# Mutating a minibinder against a Hyphomicrobiales globin

The target is a globin domain-containing protein from Hyphomicrobiales.

Target sequence: MTEDDIALVRESFAQLNRRRTETAVLFYGRLFEIAPETRALFKDDLAIQRAALMEFLAVVMATLRDPRGLKILLRKLGRSHRGYGVADRHYDQVGEALLWTLRTSLGEGFGPQMERVWTTLYAEIASTMMTADLEA

Starting minibinder: DEELRARARAAYARLRASDDPAIRELLEIFNEGAIVFLLRVFPDEDVDERVRRYARDYYETFRRARR

Computed backbone of the complex, before any changes:
Amino acid sequence: MTEDDIALVRESFAQLNRRRTETAVLFYGRLFEIAPETRALFKDDLAIQRAALMEFLAVVMATLRDPRGLKILLRKLGRSHRGYGVADRHYDQVGEALLWTLRTSLGEGFGPQMERVWTTLYAEIASTMMTADLEA
Amino acid sequence: DEELRARARAAYARLRASDDPAIRELLEIFNEGAIVFLLRVFPDEDVDERVRRYARDYYETFRRARR
Repeated sequence: MTEDDIALVRESFAQLNRRRTETAVLFYGRLFEIAPETRALFKDDLAIQRAALMEFLAVVMATLRDPRGLKILLRKLGRSHRGYGVADRHYDQVGEALLWTLRTSLGEGFGPQMERVWTTLYAEIASTMMTADLEA
Repeated sequence: DEELRARARAAYARLRASDDPAIRELLEIFNEGAIVFLLRVFPDEDVDERVRRYARDYYETFRRARR
């Protein structure tokens, strides 16, 4: 990622984070609409689950200049998620819900460049998590 | 997990008390829950040191990219 890409993602995330409850409601609402079976992967109530998205993204924002450290974190998460029954298709559904949430929350502020950068970032996150067992 | 959250509350309180502008900037996006997350992923590490490292990387990039 370029420095401009990092700044774009961090700034857009900061905007989402100022409305973190609304953001989480949008994300989980969309995810459960497009992939109802994913609800079974979350055992606690929705209030706890809604916080987990924003906390994960905040840590990603903090590690964008440390790609090695980010990969280590993502591989640990990927191994854990596979143990809980998360399948590869679930990563695609999460990505769709995430991009929809960004577009919905940011509106006209979510332009083509921002969409490309977020799409690329999420694809790298998902690929790293899905292949974690192959490289551990 | 009540123990993990208690540890996260204590760490968050220490970080929030810091005068370091890099930590203050990171805490605009980090809450206690982010600390809980890190403790779950890296249970044997010093979470204060990890967050301070994140803050340095976050602050430097953020400041350079905004002009």

All structures and binding outcomes here come from prediction rather than measurement.

## Step 1: G33A

Gly33, in the binder's third helix, only grazes target Glu55. The G33A variant's predicted engagement with the target remains steady. The new methyl group packs against Glu55, but this small addition seems too minor to matter. The starting design remains the template.

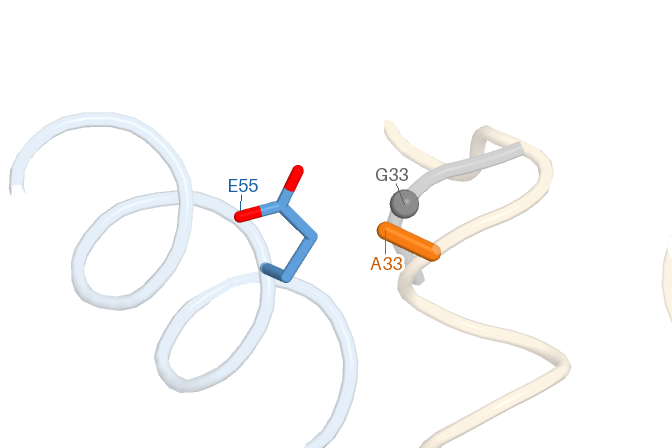
G33A beside target Glu55, with the old residue in gray, the new one in orange and the target in blue. The close-ups each come from a single predicted structure, whose polar contacts are dashed; the text goes by what most predictions agree on, which may be fewer bonds.

## Step 2: R66K

Arg66, near the end of the binder's fourth helix, has no persistent contact with the target. R66K appears inconsequential for predicted binding. Lysine keeps the positive charge and finds no lasting partner either, so the interface probably sees little difference. Arg66 stays.

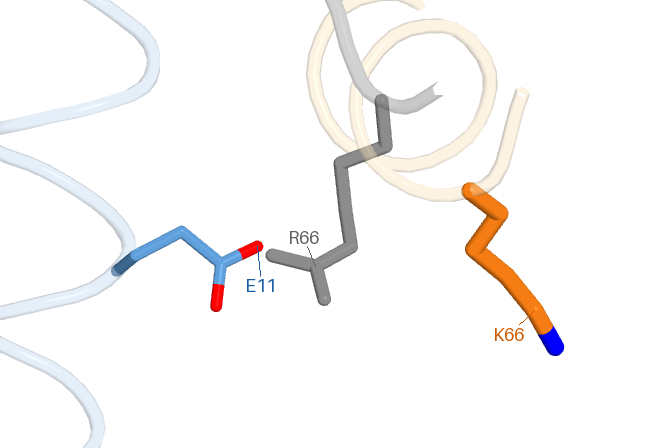
R66K with target Glu11.

## Step 3: I29F and T61S

Ile29, in the binder's second helix, packs against target Phe13 and Ala58. Thr61, in the fourth, rests on target Arg10 and hydrogen-bonds to target Arg65. Basically, the pair pushes predicted binding downward.

Phe29 keeps both packing partners and adds a backbone hydrogen bond with target Arg20. Ser61 hydrogen-bonds to both arginines but no longer packs on Arg10. The ring may fit poorly, or threonine's methyl may be missed; the two effects cannot be separated. Neither mutation is kept.

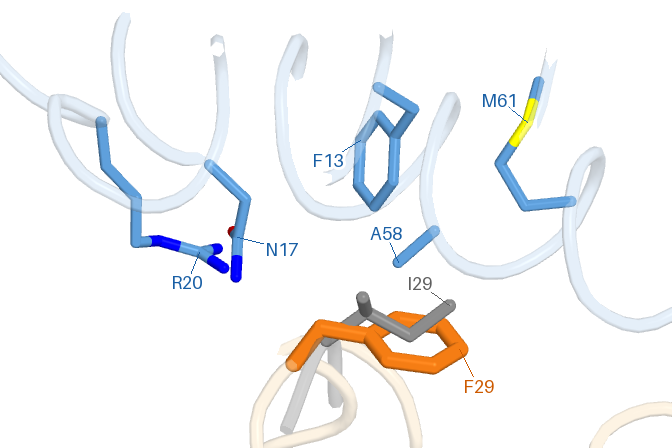
I29F among target Phe13, Asn17, Arg20, Ala58 and Met61.

## Step 4: Y58A

Tyr58, in the binder's fourth helix, lies against target Arg10. I read Y58A as a loss for predicted binding. Alanine scarcely reaches Arg10, and binder Ile29 loses target Ala58, although binder Tyr54 picks up target Asp66. An aromatic ring offers a broad face to arginine's long side chain, which a methyl probably cannot replace. The template keeps Tyr58.

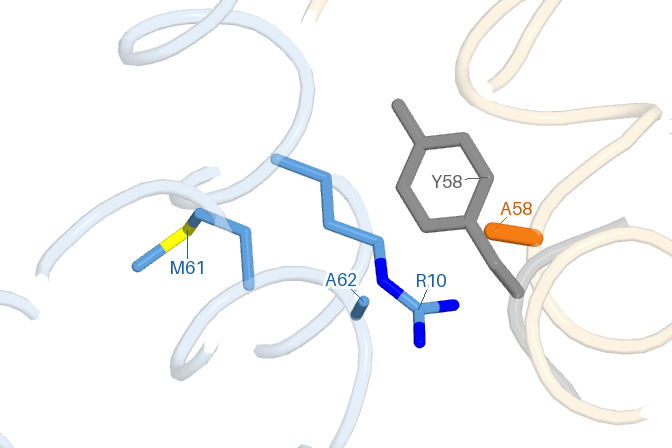
Y58A with target Arg10, Met61 and Ala62.

## Step 5: F62I

Phe62, a turn further along the same binder helix, brushes target Arg10 and Glu11. The F62I variant's modelled engagement with the target intensifies. Ile62 itself only skims Glu11, while binder Tyr54 gains packing on target Asp66. The contacts explain little here, though a smaller side chain may let the helix settle more comfortably. This variant becomes the template.

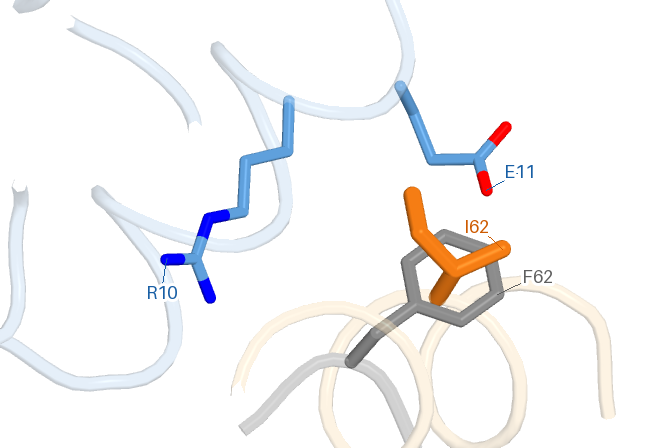
F62I beside target Arg10 and Glu11.

## Step 6: I29L

In the current template, binder Ile29 packs against target Phe13, Ala14, Asn17 and Ala58. I29L appears detrimental to predicted binding. Leucine holds on to Phe13 alone, and binder Thr61 loses its packing on target Ile6. The two side chains are isomers, so shape is the likely issue: isoleucine branches closer to the backbone and seems to fill this site better. That would also fit step 3, where phenylalanine was part of a less favored pair. Ile29 stays.

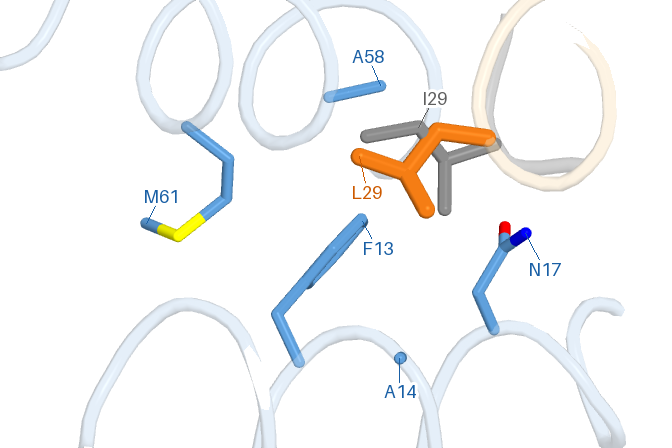
I29L among target Phe13, Ala14, Asn17, Ala58 and Met61.

## Step 7: F42T

Phe42, in the loop after the binder's third helix, covers target Gly69 and Ile72. Basically, F42T pushes predicted binding sharply downward.

Threonine makes only glancing contact with target Lys76. Binder Arg50 and Tyr54 both lose target Asp66, despite new contacts from binder Val41 to Lys76 and binder Asp57 to target Arg65. Glycine leaves room on a helix surface for a large ring, so Phe42 plausibly anchors this edge and steadies the neighboring polar contacts. The template is unchanged.

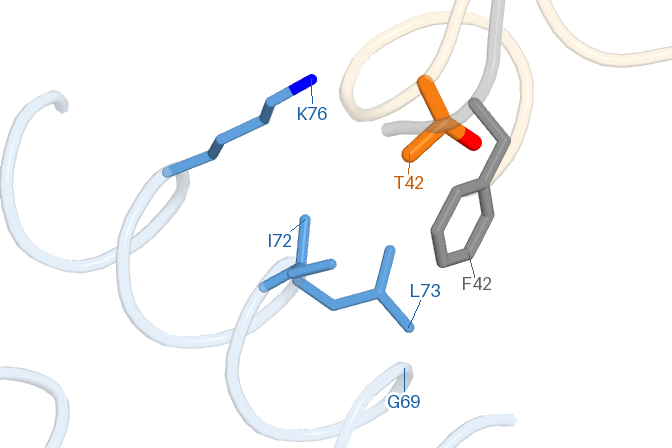
F42T with target Gly69, Ile72, Leu73 and Lys76.

## Step 8: L26I and E60L

Leu26, in the binder's second helix, lightly touches target Ala62, and Glu60, in the fourth, just reaches target Arg65. The way I see it, the pair is a non-event for predicted binding. Ile26 keeps the light touch, Leu60 has no stable partner, and binder Arg64 gains a salt bridge with target Asp4. Position 26 retains its hydrophobic bulk and Glu60 probably contributes little, though opposing effects could cancel. Neither mutation is carried forward.

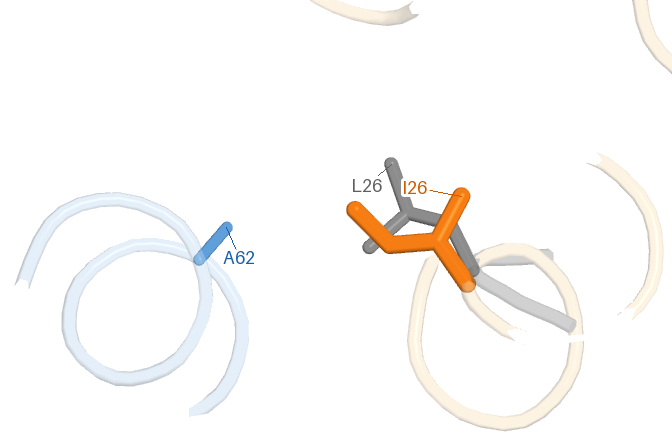
L26I beside target Ala62.

## Step 9: L26A

Alanine now replaces binder Leu26, whose contact with target Ala62 is marginal. The L26A variant's predicted engagement with the target fades markedly.

Ala26 has no lasting contact, and the interface rearranges. Binder Phe30 loses target Ala58 and binder Asn31 loses target Glu55, while binder Arg50 reaches target Thr63 and binder Tyr54 meets target Arg10 and Met61. Since isoleucine is tolerated in step 8, I infer that bulk here supports the binder's own packing and positions its neighbors. Leu26 stays.

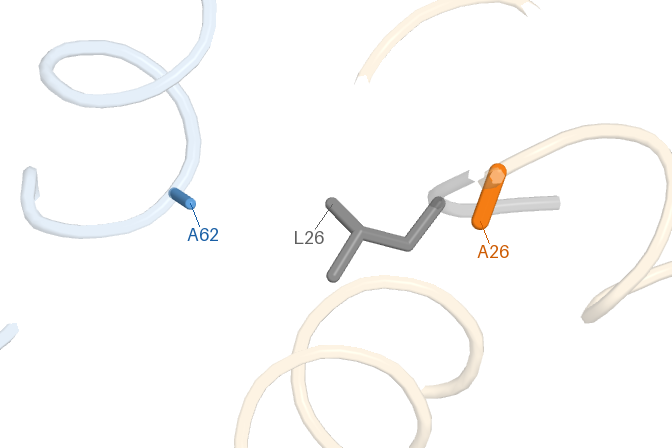
L26A with target Ala62.

## Step 10: D57T

Asp57, in the binder's fourth helix, forms salt bridges with target Arg10 and Arg65 and also packs on the latter. D57T appears to make little difference to predicted binding.

Threonine keeps only the packing. Binder Leu38 gains target Val59, and binder Val41 gains target Lys76 and Leu77, while binder Ile29 and Asn31 lose target Asn17 and Glu55, respectively. The added packing may offset the losses, and salt bridges exposed to water are often worth little. The template retains Asp57.

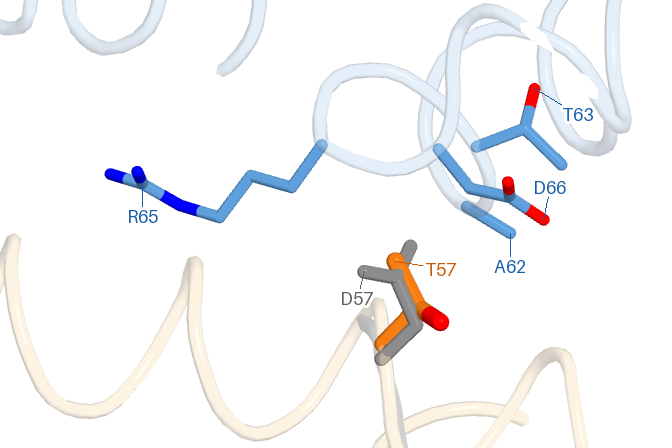
D57T with target Ala62, Thr63, Arg65 and Asp66, the old binder overlaid on the new pose.

## Step 11: F37L

Phe37, in the binder's third helix, spreads across target Ala51, Glu55, Phe56, Val59 and Leu77. Basically, F37L pushes computed binding upward. Leucine makes a more compact contact, with target Val59 and Leu73. A flexible aliphatic side chain may nest between these hydrophobic residues better than a rigid ring, even though it touches less of the target. Leu37 joins Ile62 in the template.

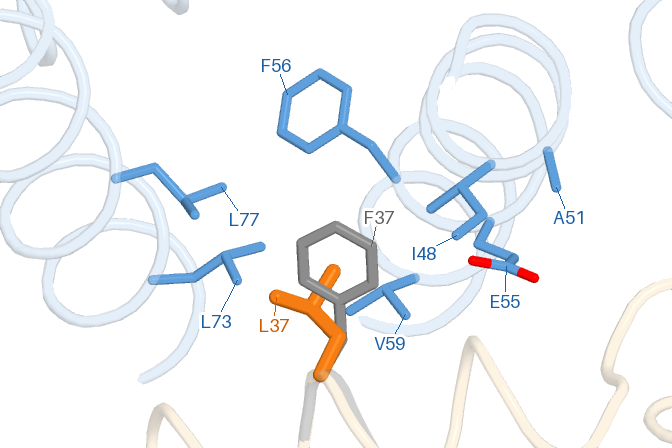
F37L among target Ile48, Ala51, Glu55, Phe56, Val59, Leu73 and Leu77.

## Step 12: F30L and T61D

Phe30, in the loop after the binder's second helix, packs on target Ala58, Val59 and Ala62. Binder Thr61 packs on target Ala7 and Arg10 and hydrogen-bonds to that arginine. I count the pair as a gain for predicted binding.

Leu30 keeps the same partners, and Asp61 keeps its packing while forming salt bridges with target Arg10 and Arg65. Binder Leu26, Ala34 and Leu38 gain packing on target Ala62, Glu55 and Val59, respectively. Binder Asn31 loses its hold on Glu55, and binder Asp57 its bridge to Arg65. Leucine may allow a closer approach, and aspartate complements the arginines, but neither can be credited alone. Both enter the template.

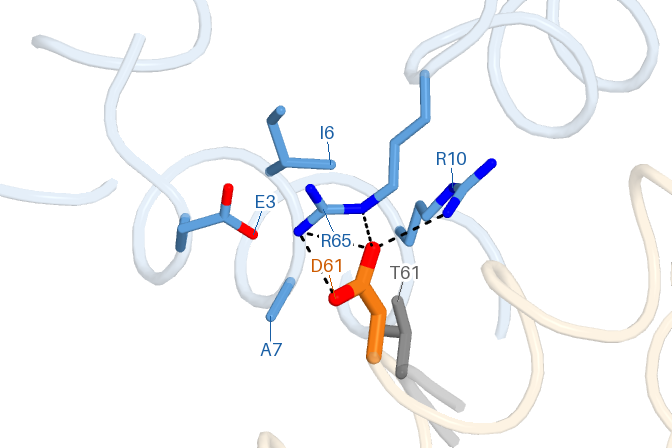
T61D with target Glu3, Ile6, Ala7, Arg10 and Arg65.

## Step 13: Y59G

Tyr59, in the binder's fourth helix, makes no sustained contact with the target. The Y59G variant's expected engagement with the target holds steady. Glycine makes no contact either, which suggests the position lies outside the interface. Glycine generally destabilizes helices, but no such cost is evident here. Tyr59 stays.

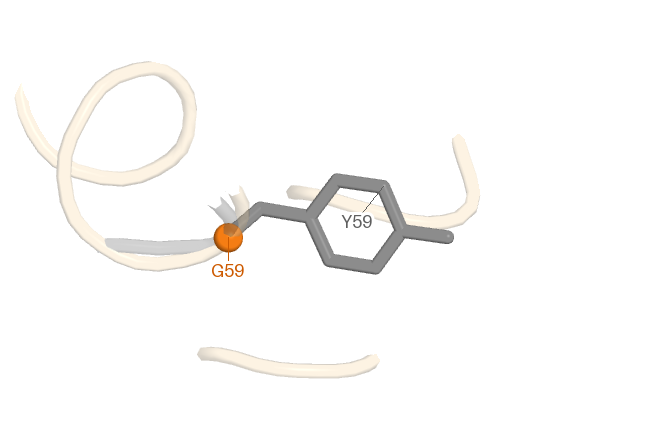
Y59G, with no target residue near enough to draw.

## Step 14: R50I

Arg50, early in the binder's fourth helix, forms a salt bridge with target Asp66. R50I appears neutral for predicted binding. Isoleucine gives up the bridge and finds no other partner. Binder Asn31 regains target Glu55, while binder Val41 loses packing on target Lys76. The bridge seems dispensable, so its loss alone is unlikely to explain the drop in step 7. The template is unchanged.

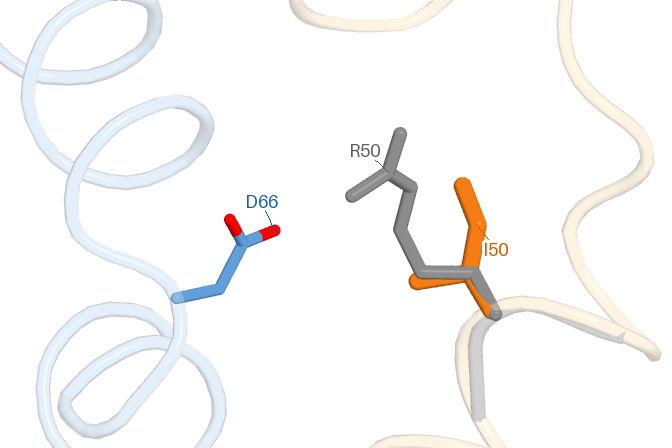
R50I beside target Asp66.

## Step 15: N31E

Asn31, in the binder loop beside Leu30, grazes target Arg20 and Glu55. Basically, N31E leaves predicted binding where it is. Glutamate forms a salt bridge with Arg20, but the cost of shedding water, or the nearby negative charge of Glu55, may cancel the benefit. Asn31 stays.

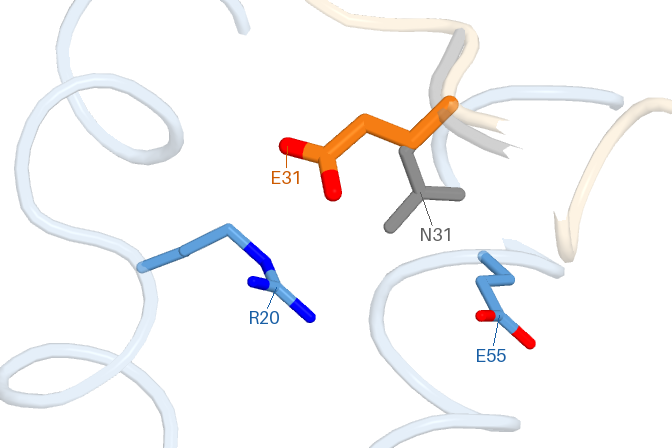
N31E with target Arg20 and Glu55.

## Step 16: L30E and Y58R

Binder Leu30 sits on target Ala58, Val59 and Ala62, and binder Tyr58 lies against target Arg10. To my eye, the pair is a heavy loss for predicted binding.

The variant has no reliable pose, so its contacts cannot be read. Glutamate would bring a charge onto a nonpolar patch, and arginine would place a positive charge beside Arg10 while removing the ring favored in step 4. Either or both could be responsible. Neither is kept.

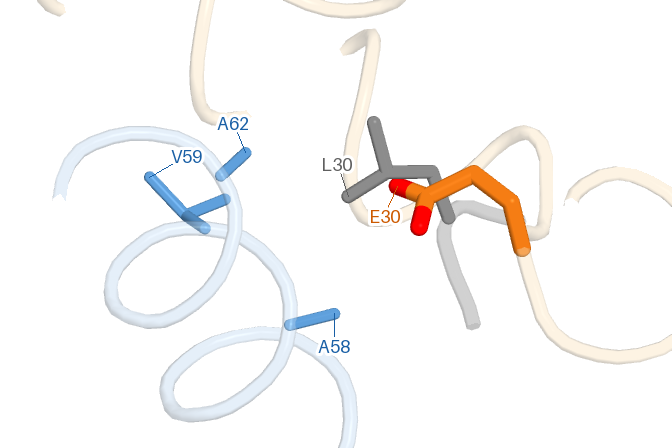
L30E with target Ala58, Val59 and Ala62.

## Step 17: P43D and R64K

Pro43, in the loop after the binder's third helix, skims target Lys76. Binder Arg64 forms salt bridges with target Glu3 and Asp4, close to the like charge of target Arg65. This variant's predicted engagement with the target stays about level. Asp43 has no steady partner, and Lys64 bridges only to Asp4. Losing the Glu3 bridge may be balanced by less repulsion from Arg65, or both positions may simply be forgiving. The template is unchanged.

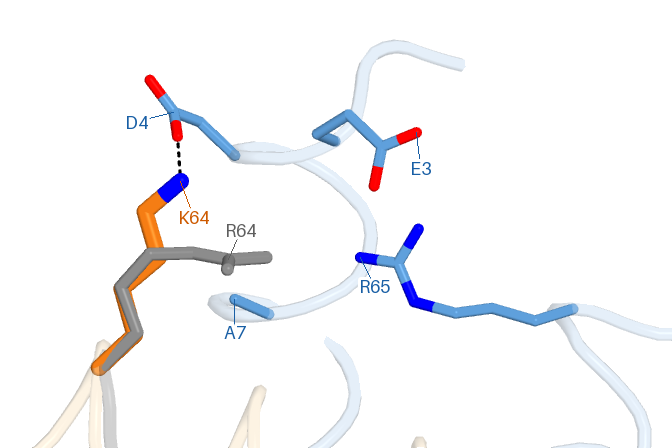
R64K with target Glu3, Asp4, Ala7 and Arg65.

## Step 18: N31R and A34W

Binder Asn31 lightly contacts target Arg20 and Glu55, and Ala34, in the binder's third helix, packs on Glu55. The pair appears severely detrimental to predicted binding.

Arg31 sits near the like charge of Arg20, and Trp34 reaches over to target Val59 and Ala62. Binder Leu38 shifts from Val59 to target Leu73, which binder Phe42 also picks up. Binder Tyr54 loses Ala62, and binder Val41 loses its backbone hydrogen bond with target Lys76. Crowding by tryptophan and charge repulsion are both plausible causes. Neither mutation is adopted.

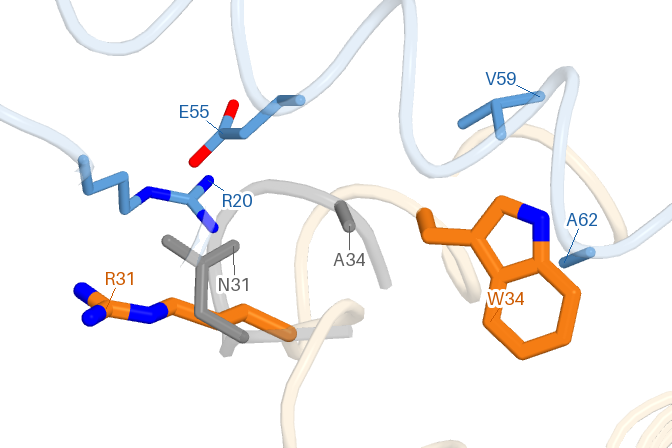
A34W and N31R with target Arg20, Glu55, Val59 and Ala62.

## The resulting design

The best design is the template from step 12, carrying F30L, F37L, T61D and F62I. It is predicted to bind far better than the start, with a confidently modelled interface.

Final sequence: DEELRARARAAYARLRASDDPAIRELLEILNEGAIVLLLRVFPDEDVDERVRRYARDYYEDIRRARR

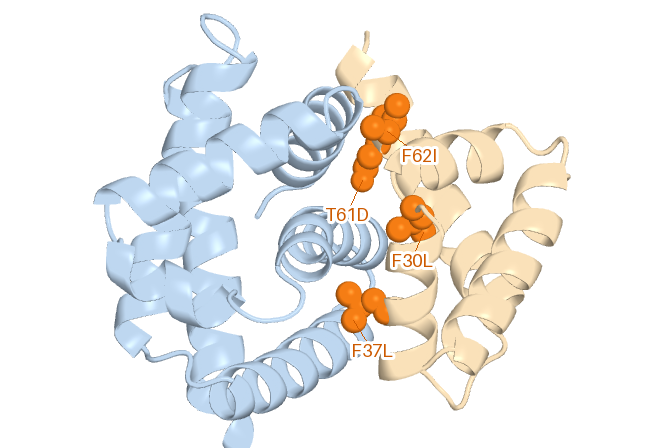
The final complex, with the target in pale blue, the binder in pale orange and the mutated side chains as orange spheres.

## What this target wants

The predictions favor well-fitted hydrophobic side chains over the target surface formed by Phe13, Ala58, Val59, Ala62 and Leu73. On the binder, that means isoleucine at 29, leucine at 37 and, as part of a paired change, leucine at 30. Binder Leu38 and Val41 extend this patch. Position 26 needs bulk such as leucine or isoleucine despite its light contact, and position 42 favors a large ring over target Gly69 and Ile72.

Around target Arg10 and Arg65, the favored binder has an aromatic at 58, aspartate at 61 (tested only alongside Leu30) and isoleucine in place of phenylalanine at 62. Binder Tyr54 links the two regions through target Ala62, Thr63 and Asp66. Individual salt bridges from binder positions 31, 50 and 57 make little net difference to predicted binding, and positions 33, 59 and 66 tolerate the substitutions tried.

The predictions argue against small residues at binder positions 26, 42 and 58, and against leucine at 29. With less certainty, because the mutations come in pairs, they also discourage charge at 30, great bulk at 34, and positive residues at 31 or 58, where they would face the target's arginines.